The target is a bacterial N-acetyltransferase: MKIFETQRLILRELKIEDISSLFQILNDKDTMSYYPSTYDISGVTKWIEKNMNSYRENGFGLWAVLLKKNNQFIGQCGISLQNINGKIVPEIGYHINKNFWNNGYATESAKACLEFGFKNLRLDEIFIHTYIKNIASQRIAEKIGMTKLYEYEKLLIAHNVKWNHVVYSKKC

The starting antibody Fv, numbered sequentially along its heavy (H:) and light (L:) chains: VH: QVQLVQSGAELKKPGSSVKVSCKASGYTFNSPSMNWVKQAPGQGLEWIGRIMVQVNLTHYNQDFKDKATLTVDKSTNTAYMELSSLRSEDTAVYYCARLENGTAKDWGQGTLVTVSS VL: DIQMTQSPSTLSASVGDRVTITCKASENDPRTLSWYQQKPGKAPKLLIYGASNLETGVPSRFSGSGSGTDFTLTISSLQPDDFATYYCGQLLKVIITFGQGTKVEVK

Folding the sequences together gives this model.
């Protein structure tokens, strides 16, 4: 189901047919370099199913990002409920296929998701949190009008490591 | 063990309002929504609406959007449903229910609201 | 609006009978298609989720099947505890819809 469009992009719900395209993104080490691991096919399948459940229950999730001009799948962007430093909050998340980096697509989609979250979902405050070394993600948060709030040490339980994360937000 | 405990029965006059509570225990508040369901005497189940506990986001059945208001108090793990401008057709048992994976897995015991002059 | 229609509305049966209840939806998502049992004065109880998956603690004589527009709850051999009202339900497009119910009565 199409959710909205931007100048160059279409955002629609993820579907099972997106597994192969999303796998190319979430299994890629360059794209996932600021995450402790990549996803295998089983992990991507579970990711899509989790988002499909979220659309039904919450009315949001991470959506497929397509180019308007040719309907090419280039990534995902949307809103999910995340535990940030002990609080469950709505967060913007995104991953763009590295072949489409440096075209402003992540910023374009994230800004549109922020506006959708305030206007259509009536959310009061929306967050981004990211590994402190992920400068690109921090710049996107700033470009869409978010303010840096704080940093915290996040325990990555599956990998038994602690990474410092920075938290950004914008209030409606 | 998930438990949903609702407030007691209410007897109300037409035109008044009522606030039904649903206190939750035995699960974390990080995922499930709280749903409300009406069952009029001798009738089936009718979904009223849902509140996402952690972000205070609501969805309403169109038939109830001007009748019901859903809120939550996270500090006490308690969801509330307020019914306004009560009429005789609002006489029903009202249930709270927790969704898990899109289905109503846990239900409160029900609260009878009787509207009578 | 999404509508769910159950049939029959009332069913008379004896202990040991095979009971079949159907639910037809104008639009559906079998991943949230569910069946509930309700006894007088009690809250509904989940029996089947995802159209065919048996909820924990529910006897194996209950089963769910179907896809597309038609879904079925089956009780393979009716027991005295199974005289109750049964509802189908689903979550679709953020809306929960229930069927009107099927009362299973002693014959």
């Amino acid at each position: 189901m199409k959710i909205f469009e931007t100048q160059r992009l279409i955002l629609r719900e993820l579907k099972i047919e997106d597994i192969s395209s999303l796998f190319q993104i979430l299994n890629d080490k360059d794209t996932m370099s600021y995450y402790p691991s990549t996803y295998d096919i089983s992990g991507v399948t579970k990711w899509i199913e989790k988002n499909m459940n979220s659309y039904r229950e919450n009315g949001f999730g991470l959506w497929a990002v397509l180019l308007k001009k040719n309907n090419q799948f280039i990534g995902q962007c949307g809103i999910s409920l995340q535990n940030i430093n002990g609080k469950i909050v709505p967060e913007i998340g995104y991953h763009i296929n590295k072949n489409f980096w440096n075209n402003g697509y992540a910023t374009e989609s994230a800004k549109a998701c922020l506006e959708f979250g305030f206007k259509n979902l009536r959310l009061d405050e929306i967050f981004i949190h990211t590994y402190i070394k992920n400068i690109a993600s921090q710049r996107i948060a700033e470009k869409i009008g978010m303010t840096k709030l704080y940093e915290y040490e996040k325990l990555l339980i599956a990998h038994n490591v602690k990474w410092n994360h920075v938290v950004y937000s914008k209030k409606c | 063990q998930v438990q949903l405990v609702q407030s007691g029965a209410e007897l109300k006059k037409p035109g008044s309002s009522v606030k039904v509570s649903c206190k939750a225990s035995g699960y974390t508040f990080n995922s499930p929504s709280m749903n409300w369901v009406k069952q009029a005497p001798g009738q089936g189940l009718e979904w009223i609406g849902r509140i996402m506990v952690q972000v205070n986001l609501t969805h309403y059945n169109q038939d109830f959007k001007d009748k019901a208001t859903l809120t939550v108090d996270k500090s006490t793990n308690t969801a509330y449903m307020e019914l306004s401008s009560l009429r005789s057709e609002d006489t029903a048992v009202y249930y709270c229910a927790r969704l898990e994976n899109g289905t109503a897995k846990d239900w409160g015991q029900g609260t009878l609201v009787t509207v009578s002059s | 609006d999404i509508q769910m229609t159950q049939s029959p509305s009332t069913l008379s049966a004896s202990v040991g009978d095979r009971v079949t209840i159907t639910c037809k939806a104008s639009e559906n998502d079998p991943r949230t298609l569910s069946w509930y049992q309700q006894k007088p004065g009690k809250a509904p109880k989940l029996l089947i989720y995802g159209a065919s998956n048996l909820e924990t603690g529910v006897p194996s004589r209950f089963s769910g099947s179907g896809s597309g527009t038609d879904f079925t709850l089956t009780i393979s051999s009716l027991q005295p505890d199974d005289f109750a009202t049964y509802y189908c339900g689903q979550l679709l497009k953020v809306i929960i819809t229930f069927g009107q119910g099927t009362k299973v009565e002693v014959k």

All structures and binding effects described here are inferred by computation, not observed in experiments.

## Candidate 1: L:Asp29Phe

L:Asp29Phe, in CDR-L1, is predicted to diminish binding, so the starting design remains the parent. The aspartate lies against Arg56, on a target helix, and forms a salt bridge with it. Phenylalanine cannot supply that negative charge, which is a plausible cause, but the mutant has no reliable pose from which to read new contacts.

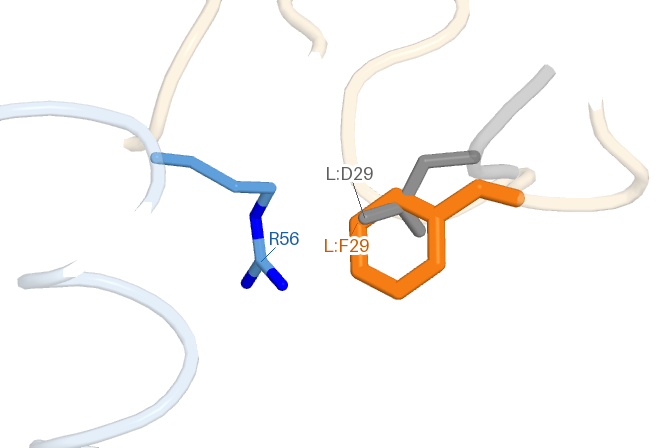
L:Asp29Phe beside target Arg56, with the old side chain in gray, the new one in orange and the target in blue. Each close-up shows one of several predicted models, with close polar atoms joined by dashes; a bond that most other predictions lack is treated as absent in the text.

## Candidate 2: L:Leu91Gln

The CDR-L3 mutation L:Leu91Gln ranks worse and is dropped. Leucine rests against target Arg56 and Glu57, charged residues whose hydrocarbon stems can still offer a nonpolar surface. A polar amide may suit that surface less well, though the mutant's placement is too uncertain to confirm this.

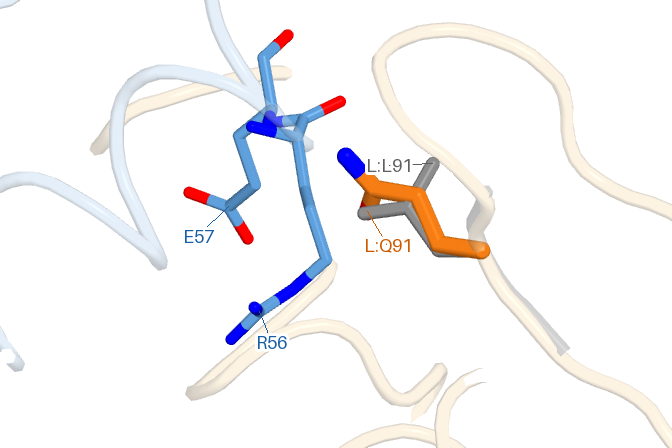
L:Leu91Gln with target Arg56 and Glu57, the mutant superposed on the parent's pose.

## Candidate 3: H:Glu100Tyr

With H:Glu100Tyr in CDR-H3, predicted binding is essentially unchanged, and the parent stays. The glutamate has no consistent contact with the target, and the tyrosine only grazes Glu57. Elsewhere H:Leu57 picks up target Leu123, without evident benefit. Position 100 seems too peripheral for an aromatic ring to bury much surface.

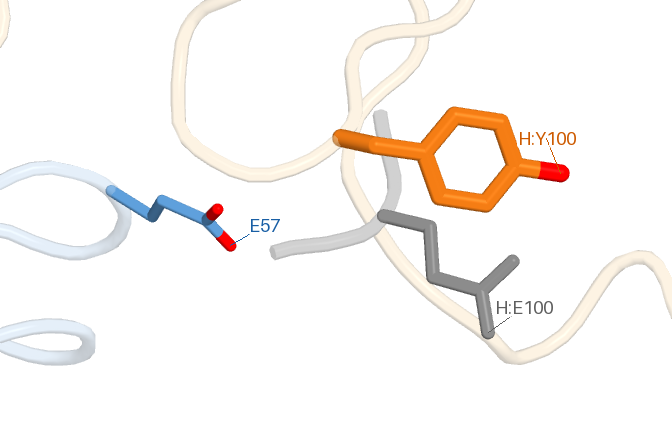
H:Glu100Tyr near target Glu57.

## Candidate 4: L:Thr32Asp

L:Thr32Asp, in CDR-L1, ranks about level with the parent and is not kept. Threonine sits against target Arg56; aspartate preserves that contact and adds a salt bridge. The pairing looks attractive, but Arg56 already has a partner in L:Asp29, and another carboxylate may only just repay the cost of shedding its water.

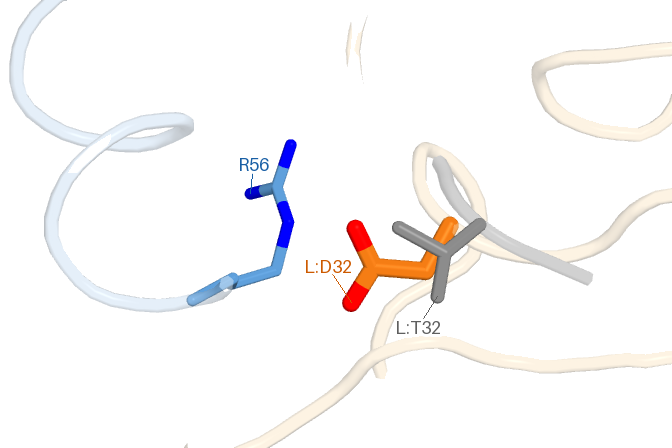
L:Thr32Asp beside target Arg56.

## Candidate 5: H:Leu99Phe

H:Leu99Phe, in CDR-H3, is computed to be neutral, so leucine stays. The leucine leans on target Glu57, whereas the phenylalanine finds no lasting contact. Meanwhile the backbone of H:Asn101 gains a hydrogen bond to Glu57, so the loop may simply be trading one hold on that residue for another.

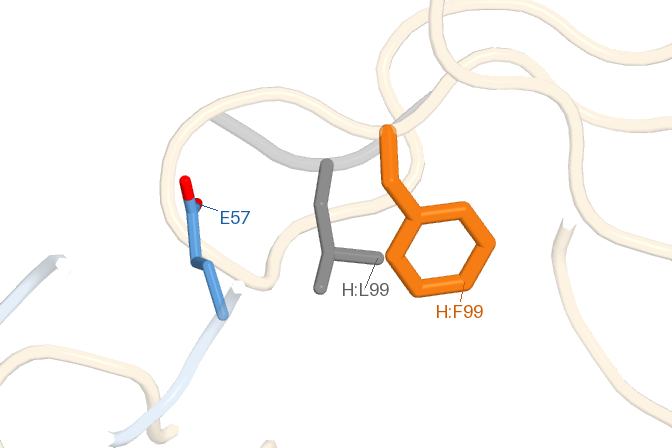
H:Leu99Phe near target Glu57.

## Candidate 6: H:Met52Ile

The CDR-H2 mutation H:Met52Ile is predicted to boost binding, and this candidate becomes the parent. Both side chains lie against target Asn58. What is new is a hydrogen bond from H:Ser33, in CDR-H1, to target Glu57. Isoleucine is shorter and less flexible than methionine, and may keep the nonpolar contact while letting the neighboring loop settle against the helix.

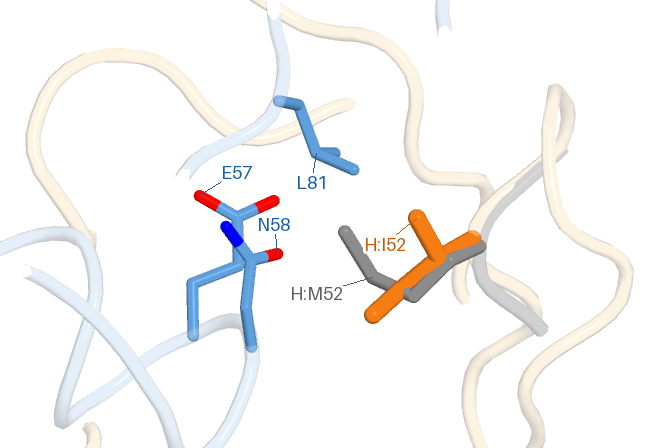
H:Met52Ile with target Glu57, Asn58 and Leu81.

## Candidate 7: H:Gln54Ala

H:Gln54Ala, also in CDR-H2, ranks better and is carried forward. Alanine keeps the contact that glutamine makes with Ile88, on a target strand, and H:His59 regains the contact with target Asn58 that it has in the starting design. Isoleucine's side chain offers an amide no hydrogen-bonding partner, so a methyl group probably makes the more economical fit.

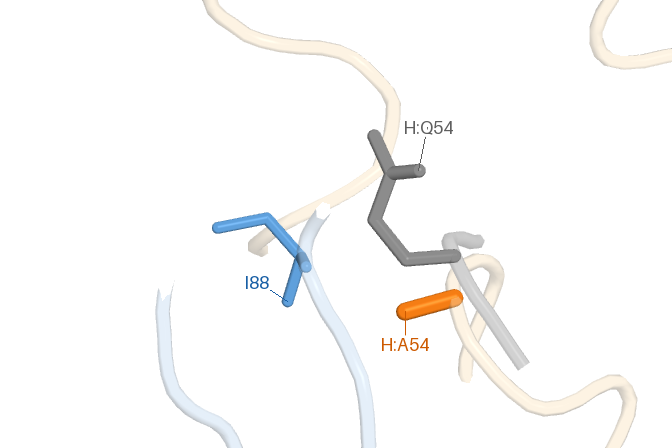
H:Gln54Ala beside target Ile88.

## Candidate 8: L:Arg31Ala

L:Arg31Ala, in CDR-L1, is computed to be favorable and joins the parent. The arginine touches the target's Met52 and Arg56, bringing its own positive charge close to that of Arg56. Alanine merely brushes Arg56. Relief of repulsion is the likely explanation, and it appears to outweigh the packing given up.

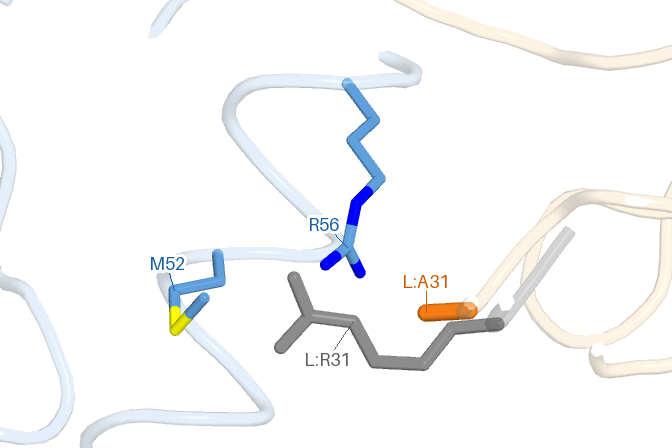
L:Arg31Ala with target Met52 and Arg56.

## Candidate 9: H:Asn101Gln

Lengthening a CDR-H3 side chain through H:Asn101Gln makes no real difference to the ranking, and the parent is retained. Asparagine skims target Asn53, while glutamine has no persistent partner. The contact between H:His59 and target Asn58 also disappears, suggesting that neither of these contacts is decisive.

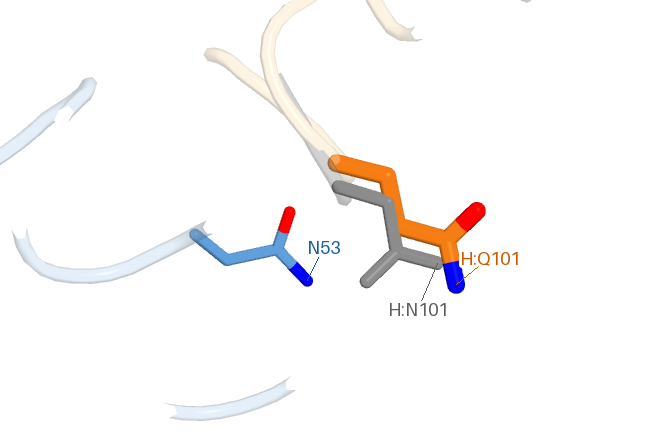
H:Asn101Gln near target Asn53.

## Candidate 10: L:Thr32Gln

L:Thr32Gln is predicted to bind about as well as the parent and is set aside. In this parent the threonine makes only marginal contact with target Arg56. Glutamine reaches further, lying along Arg56 and hydrogen bonding to target Asn53, but H:Ser33 loses its packing against Glu57. The changes may cancel, or polar contacts from this position may simply be worth little, as the aspartate also suggests.

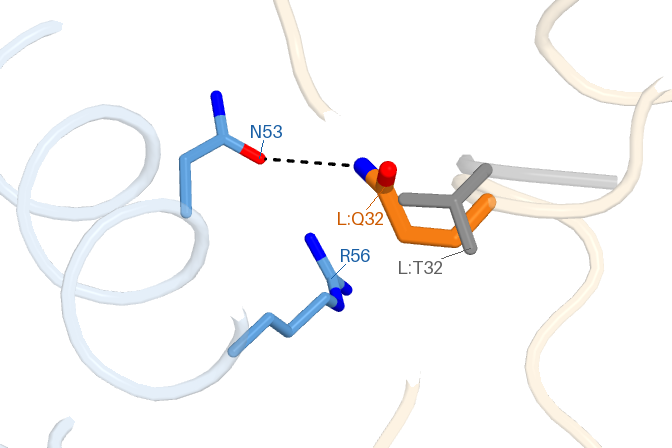
L:Thr32Gln with target Asn53 and Arg56.

## Candidate 11: L:Asp29Trp

The candidate carrying L:Asp29Trp is predicted to bind worse, and aspartate is retained. Both the salt bridge and the packing with target Arg56 vanish, and tryptophan establishes no stable contact in their place. Together with the phenylalanine result, this points to a need for a small acidic residue, although lost charge and added bulk cannot be separated here.

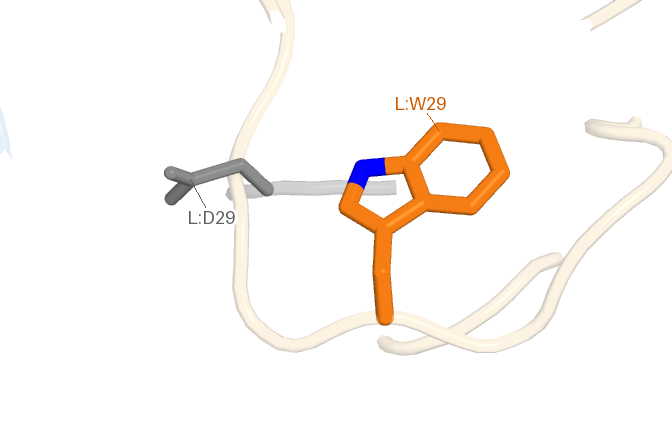
L:Asp29Trp, with the parent superposed on the new pose and no target residue close enough to draw.

## Candidate 12: H:Phe29Ala

H:Phe29Ala, in CDR-H1, is predicted to boost binding greatly, giving a new parent. The phenylalanine makes only glancing contact with target Ile88. Alanine instead sits against Leu81, another strand residue, and H:Pro32 now reaches Leu81 too. Phenylalanine at this position usually points into the antibody and supports the loop, so removing the ring may let CDR-H1 reshape and approach this hydrophobic surface.

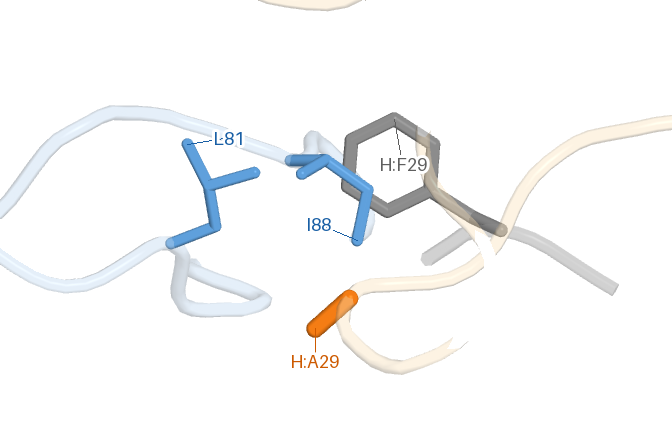
H:Phe29Ala with target Leu81 and Ile88, the parent superposed on the new pose.

## Candidate 13: L:Thr32Ala

For L:Thr32Ala the computed effect is negligible, and the parent stands. Threonine and alanine both just brush target Arg56. With an acid, an amide and a methyl group all ranking like threonine, this position appears tolerant and contributes little.

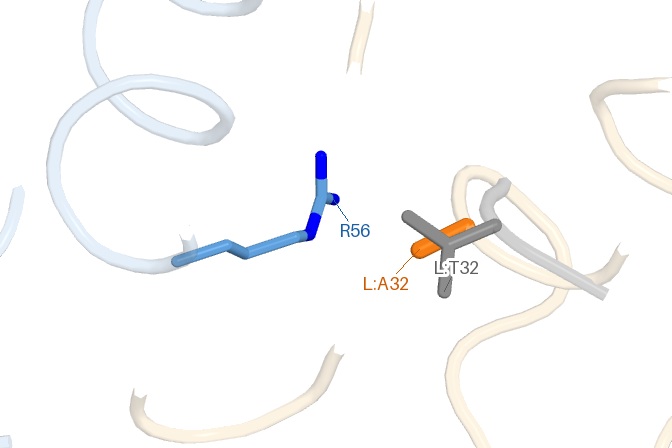
L:Thr32Ala beside target Arg56.

## Candidate 14: H:Asn30Thr

H:Asn30Thr, in CDR-H1, ranks far worse and is discarded. Asparagine has only light contact with target Lys50 and Glu57, and threonine has none that persists. The larger losses lie elsewhere: H:Ala29 leaves target Leu81, H:Pro32 leaves Glu57, and H:Leu57 leaves Phe60. Asparagine can adopt backbone angles that are difficult for a β-branched residue, so its role may be to maintain the loop shape behind the neighboring contacts.

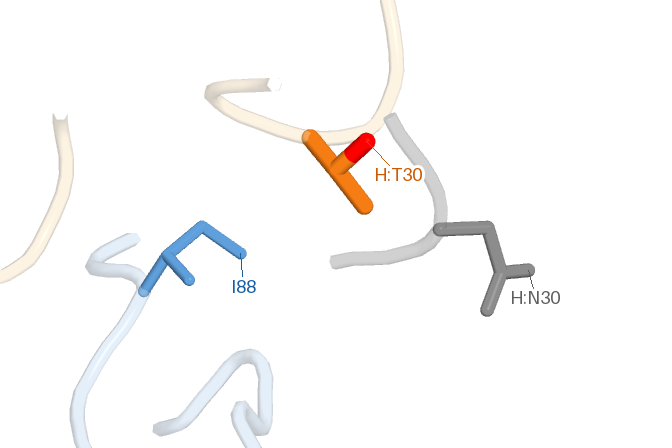
H:Asn30Thr with target Ile88, the parent superposed on the new pose.

## The final design

The best design is candidate 12, which combines H:Met52Ile, H:Gln54Ala, L:Arg31Ala and H:Phe29Ala. It ranks far better than the start, and its interface is predicted with confidence.

Its sequences are: VH: QVQLVQSGAELKKPGSSVKVSCKASGYTANSPSMNWVKQAPGQGLEWIGRIIVAVNLTHYNQDFKDKATLTVDKSTNTAYMELSSLRSEDTAVYYCARLENGTAKDWGQGTLVTVSS VL: DIQMTQSPSTLSASVGDRVTITCKASENDPATLSWYQQKPGKAPKLLIYGASNLETGVPSRFSGSGSGTDFTLTISSLQPDDFATYYCGQLLKVIITFGQGTKVEVK

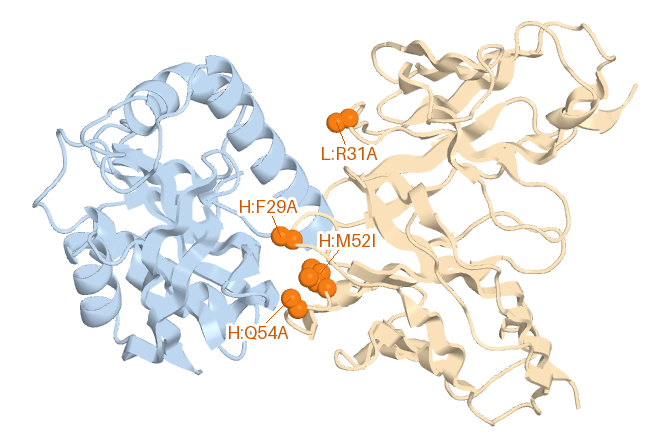
The whole final complex, with the target in pale blue, the antibody in pale orange and the mutated side chains as orange spheres.

## What this target wants

The predictions favor a binder that grips the target helix at Arg56, Glu57 and Asn58. Arg56 is best met by the acidic L:Asp29, with nonpolar L:Leu91 alongside and a backbone hydrogen bond from L:Val94. Glu57 takes hydrogen bonds from H:Ser33 and, through its backbone, from H:Arg50, while H:Pro32, H:Leu99 and L:Leu91 lie against it. Asn58 is covered by the compact H:Ile52 and by H:His59.

The target's adjoining hydrophobic surface is modelled as suiting small or aliphatic side chains: H:Ala29 and H:Pro32 on Leu81, H:Ala54 on Ile88, H:Val55 on Pro90 and Leu123, and H:Leu57 on Phe60. Of these, only positions 29 and 54 are probed by mutation.

The computed results argue against a positive charge at L:31 beside Arg56, aromatics in place of L:Asp29, glutamine at L:91 and threonine in place of H:Asn30. They show no gain from the substitutions at L:32 or H:99 to H:101. Overall, the predictions favor trimming bulk and repelling charge over adding contacts at the rim, while preserving the salt bridge from L:Asp29 and the asparagine that may shape CDR-H1.